The target is a TfoX-like protein from Streptosporangiales.

Target sequence: MTHDVVALVRESPTMRTLADAMVDTGPDLRVREAGGGALLQLHRGDGVALVSIEAARRVDVPGEVARLLGSRVAARMPEPCWWVEVRASSTEEAAAELAHRFADSLTARVGGTVWPEREGEDR

Starting binder sequence: MSEPERRAVKALKEFKKAVEATGDPKIKKEAQAFLEEYEADAAFLPRDGEDYAIYLSWLIKNAYKRFFQ

This is the structural model for those sequences.
Amino acid sequence: MTHDVVALVRESPTMRTLADAMVDTGPDLRVREAGGGALLQLHRGDGVALVSIEAARRVDVPGEVARLLGSRVAARMPEPCWWVEVRASSTEEAAAELAHRFADSLTARVGGTVWPEREGEDR
Amino acid sequence: MSEPERRAVKALKEFKKAVEATGDPKIKKEAQAFLEEYEADAAFLPRDGEDYAIYLSWLIKNAYKRFFQ
Repeated sequence: MTHDVVALVRESPTMRTLADAMVDTGPDLRVREAGGGALLQLHRGDGVALVSIEAARRVDVPGEVARLLGSRVAARMPEPCWWVEVRASSTEEAAAELAHRFADSLTARVGGTVWPEREGEDR
Repeated sequence: MSEPERRAVKALKEFKKAVEATGDPKIKKEAQAFLEEYEADAAFLPRDGEDYAIYLSWLIKNAYKRFFQ
């Protein structure tokens, strides 16, 4: 079971932007391919996936973000909009925070917004 | 050369062949721009040769699907 984080960004992240976002997430994290090439996974060297990243895709269907993620985030989405799905392991304590850290890094670098919001939560 | 490095080199070779073979000038221009970025930025990833090669292989294979499949 996974927790999904979505970065909605105004341009497809470059190779360097993705790499920098992975470093921002955790410079000690290792990388592996999974899902038959569909996923890039970050792990601590033990092979246990913490975060799985999908390649960016452009949002071409009007209303898709509102339908899938709700009208609040859709009001903030960039135009054009690129969807980067980031999945956090449900069994690893820090994984959700790392997924958000990755998505936050992407949106800080290329513009956009992150779903779900985590502002105002007290941890 | 590590296996991830061999895979990255092979994937890049196949991508370059597809760029040369395509008859669609819009696709060719976009794929050439990707290739320029790929080759220019490859040195800036964190230093772990295997992780780097895995990432590069993943990128080029996804670009191949996007442009040519």

All structures and outcomes described here are computed predictions, untested by experiment.

## Round 1: position 55

Y55→V greatly increased predicted affinity and became the baseline. On the binder's third helix, tyrosine had contacted target M15, A19, M22 and L40 and hydrogen-bonded to the M15 backbone. Valine gave up that bond and settled against target M15, L18 and L40, while binder Y52 and L59 gained contacts with target M15 and L18, respectively. A compact nonpolar residue probably let the helix seat better on this hydrophobic patch.

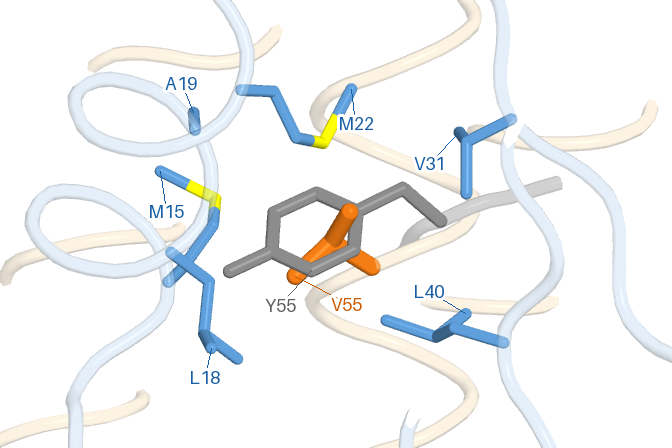
Y55→V beside target M15, L18, A19, M22 and L40, with the old side chain gray, the new one orange and target residues blue. Only one of the repeated predictions is pictured each time, with dashes for its possible hydrogen bonds; the discussion ignores those that don't recur across predictions.

## Round 2: positions 48 and 58

D48→I/W58→L was predicted to be strongly deleterious and was dropped. On the second helix, isoleucine only grazed target M15, where aspartate had had no stable partner. On the third, leucine retained tryptophan's contacts with target L39, L40 and A55, but lost E33, E54 and a hydrogen bond to the G37 backbone. Binder N62 also lost its bond to that backbone. Removing the large ring was a plausible cause, though neither replacement was tested alone.

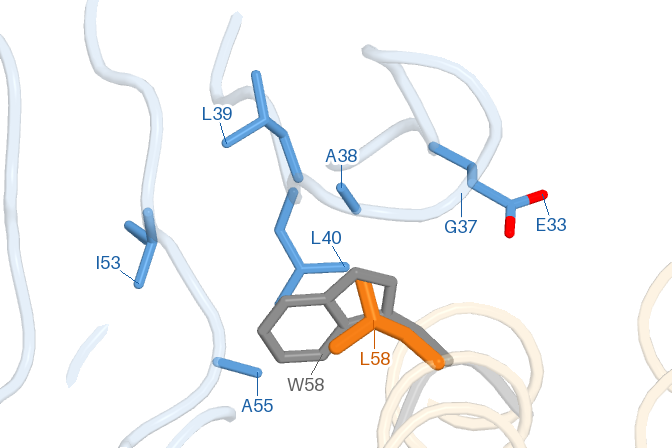
W58→L with target E33, G37, L39, L40 and A55.

## Round 3: position 44

F44→E left predicted affinity essentially unchanged, so the baseline stood. The second-helix phenylalanine had brushed target R16, and glutamate formed a salt bridge with it. The cost of stripping water from the charges may have offset their attraction.

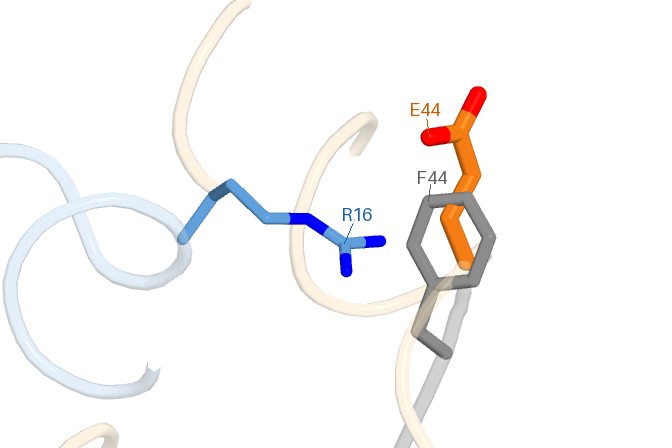
F44→E next to target R16.

## Round 4: positions 44 and 48

With F44→E/D48→L, predicted affinity increased, and both replacements entered the baseline. This time E44 had no lasting partner, while L48 made light contacts with target M15 and R16 that aspartate had lacked. Binder W58 gained target A38, although binder R47 came near the similarly charged target R16. Since F44→E alone had been neutral, the gain seemed to require leucine, by itself or together with glutamate.

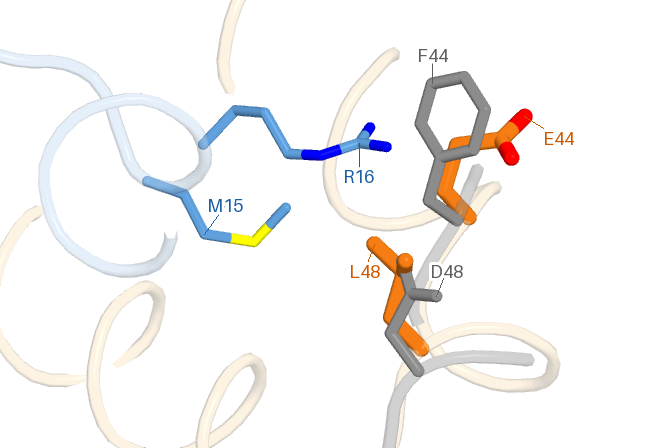
F44→E/D48→L near target M15 and R16.

## Round 5: positions 54 and 56

I54→F/L56→I sharply decreased predicted affinity and was not kept. Within the third helix, I54 had lain against target V31 and R32, whereas phenylalanine reached only V31. Binder position 56 touched target M15 either way. The ring may have fitted the target strand poorly, or the β-branched isoleucine may have disturbed the helix, but the pair could not separate these explanations.

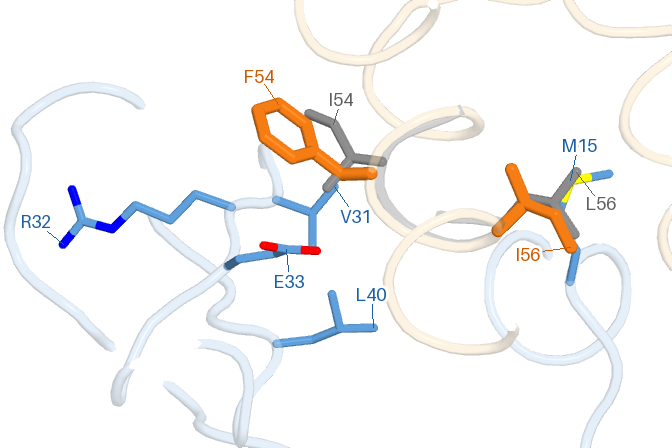
I54→F/L56→I with target M15, V31 and R32.

## Round 6: positions 41 and 55

D41→I/V55→E was predicted to be highly deleterious, leaving the baseline in place. Binder position 41, on the second helix, stayed against target M15. Glutamate kept valine's contacts with target M15, A19 and M22 but lost L18 and L40. Burying a charge among nonpolar side chains was the likelier problem, although isoleucine could have contributed.

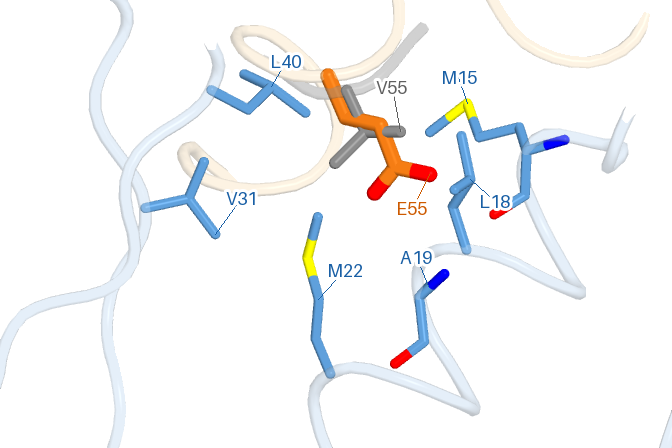
V55→E among target M15, L18, A19, M22 and L40.

## Round 7: positions 41 and 47

Predicted affinity decreased steeply with D41→V/R47→W, which was discarded. Valine touched target M15 as aspartate had. Tryptophan removed the positive charge near target R16 but found no stable partner. Elsewhere, binder L45 gained target M15, while binder W58 and L59 lost target A38 and T14, respectively. These modest shifts did not readily explain so large an effect.

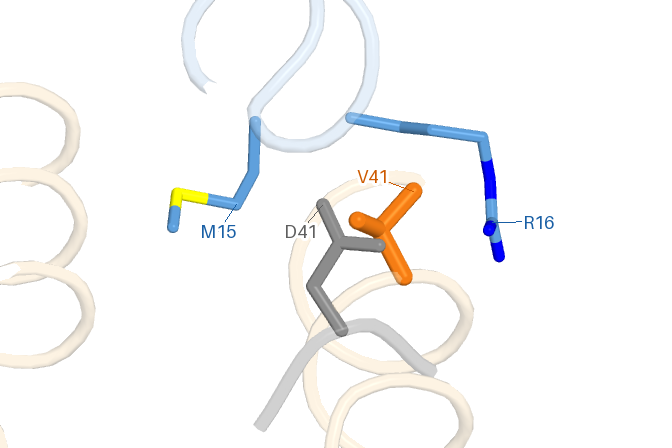
D41→V beside target M15 and R16.

## Round 8: positions 34 and 51

F34→K/D51→K was predicted to be beneficial and became the baseline. Early in the third helix, D51 had formed a salt bridge with target R30. Lysine instead hydrogen-bonded to the backbone of target P27 and L29, keeping the contact with V31. On the second helix, K34 touched target S12 more lightly than phenylalanine had. Lysine's long reach and amino group suit a loop's backbone carbonyls, which may explain the gain, but either replacement could have been responsible.

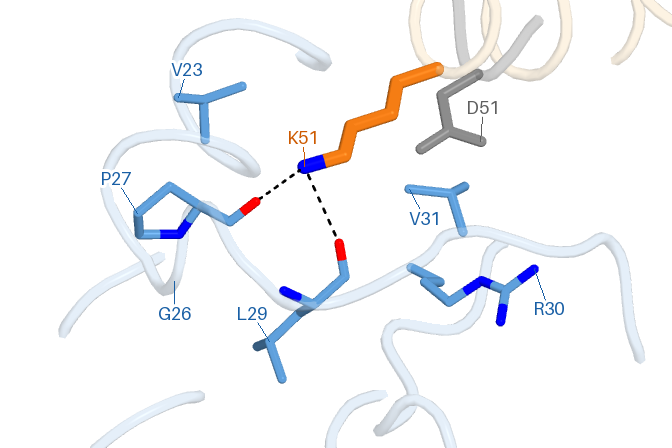
D51→K with target P27, L29, R30 and V31.

## Round 9: position 62

N62→M was predicted to be neutral and was not carried forward. Late in the third helix, both side chains rested against target A55, so the extra hydrophobic surface apparently found nothing more to cover.

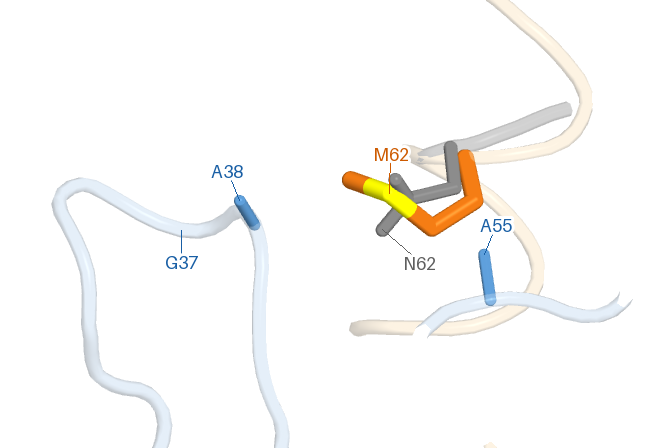
N62→M near target G37, A38 and A55.

## Round 10: position 45

L45→Y decreased predicted affinity, and leucine stayed. Both residues only skimmed target M15 from the second helix, but binder V55 lost target A19 and binder N62 lost target A55. The bulkier ring may have acted indirectly, shifting how the third helix sat.

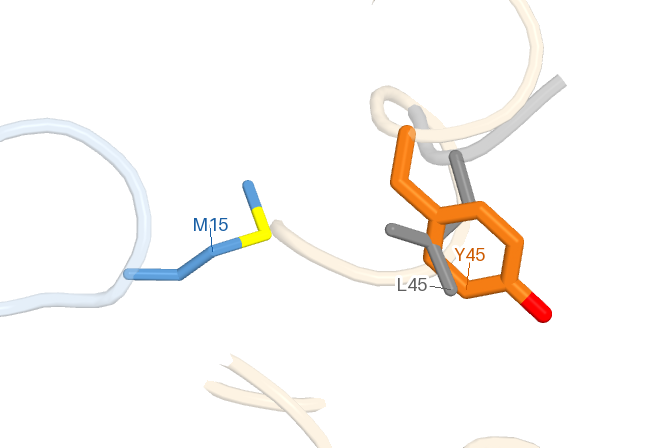
L45→Y beside target M15.

## Round 11: position 58

W58→F made little difference to predicted affinity, and the baseline kept tryptophan. Phenylalanine held target A38, L39, L40 and A55 while losing E33, E54 and the G37 hydrogen bond. Those interactions therefore looked dispensable. An aromatic ring may matter more here, although the leucine in round 2 had come with a second replacement.

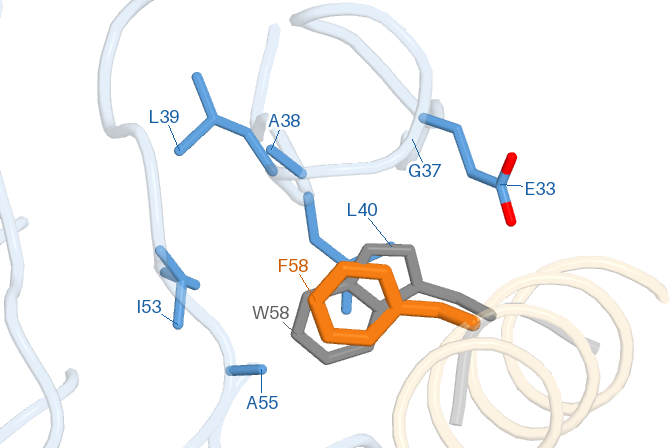
W58→F with target G37, A38, L39, L40 and A55.

## Round 12: position 51

K51→W was predicted to be deleterious and was set aside. Tryptophan spread across target M22, V23, L29, R30, V31 and L42 but lost lysine's hydrogen bonds to the P27 and L29 backbone. Broader contact apparently could not make up for those polar interactions with the loop.

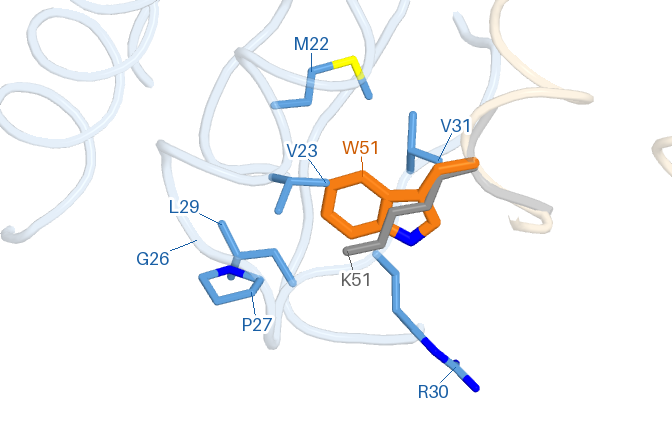
K51→W among target M22, V23, P27, L29, R30 and V31.

## Round 13: positions 48 and 56

L48→K/L56→F produced a large decrease in predicted affinity, so neither was retained. Where L48 had leaned on target R16, lysine put positive charge beside it, and binder Y52 also lost contact with that arginine. F56 touched target M15, as leucine had. Charge repulsion was a reasonable explanation, with crowding by the ring also possible.

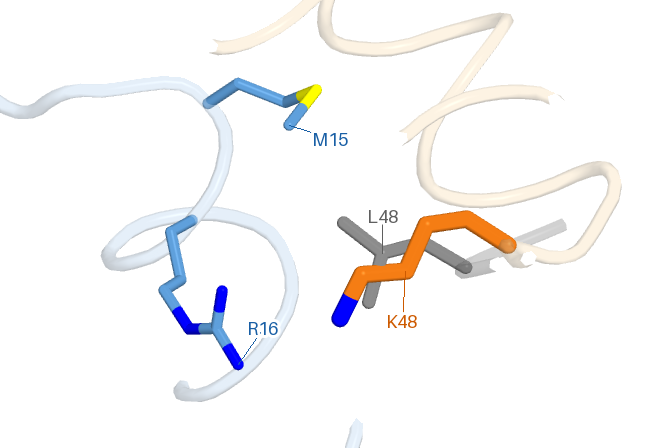
L48→K near target M15 and R16.

## Round 14: positions 55 and 61

V55→K/K61→L was predicted to be severely deleterious, and the baseline held. Valine had nestled among target M15, L18, A19, M22 and L40, and the third-helix K61 had formed a salt bridge with target E33. The variant could not be placed reliably on the target, leaving its contacts unknown. Charging the hydrophobic patch and removing the salt bridge may both have hurt.

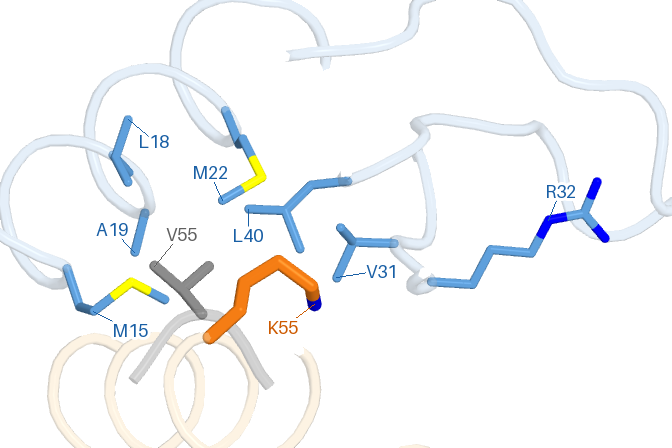
V55→K with target M15, L18, A19, M22 and L40.

## Round 15: positions 37 and 47

Predicted affinity stayed about level with E37→D/R47→Y, which was not adopted. Aspartate lost glutamate's glancing contact with target T14, and tyrosine removed the charge near target R16 without gaining a partner. Binder L48 also lost contact with that arginine. Either these second-helix positions mattered little, or small effects cancelled.

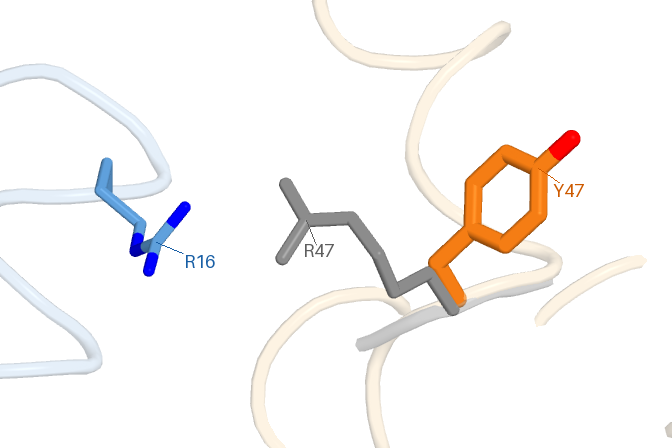
R47→Y next to target R16.

## Round 16: positions 52 and 59

Y52→F/L59→F greatly decreased predicted affinity and was dropped. On the third helix, F52 still contacted target M15, R16 and A19 but lacked the hydroxyl that had hydrogen-bonded to D20. F59 added target P13 to leucine's contacts with T14, M15 and L18, while binder V55 and N62 lost target L18 and A55, respectively. The missing hydrogen bond, wedging by the larger F59, or both could have been responsible.

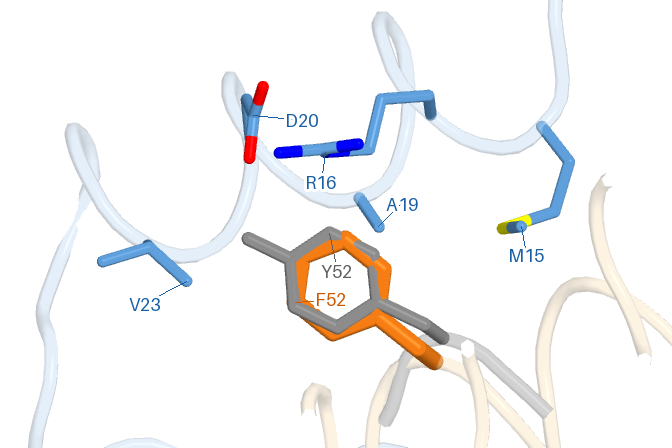
Y52→F beside target M15, R16, A19 and D20.

## The final design

The best design was the round 8 baseline, carrying F34→K/F44→E/D48→L/D51→K/Y55→V. Its predicted affinity was far above the starting design's, and its interface was modelled with confidence.

Final binder sequence: MSEPERRAVKALKEFKKAVEATGDPKIKKEAQAKLEEYEADAAELPRLGEKYAIVLSWLIKNAYKRFFQ

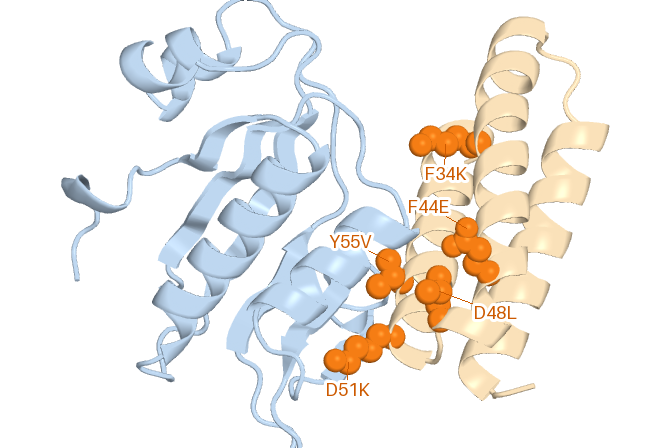
The final complex, with the target pale blue, the binder pale orange and side chains that differ from the start as orange spheres.

## What the predictions favored

The binder's third helix carried most of the interface. The predictions most clearly favored a small nonpolar residue at binder position 55, facing target M15, L18, A19, M22 and L40. They accepted tryptophan or phenylalanine at binder 58, against target L39, L40 and A55, and preferred lysine at binder 51, reaching the backbone of target P27 and L29. On the weaker evidence of paired replacements, they also favored leucine at binder 48 beside target R16, tyrosine at 52 for target D20, aliphatic residues as in binder I54, L56 and L59, and lysine at 61 opposite target E33.

The predictions argued against tyrosine at binder 45 or 55 and tryptophan at 51. More tentatively, they disfavored any charge at 55, positive charge at 48, leucine at 58 and β-branched residues at 41. Binder positions 37, 44, 47 and 62 each tolerated a change.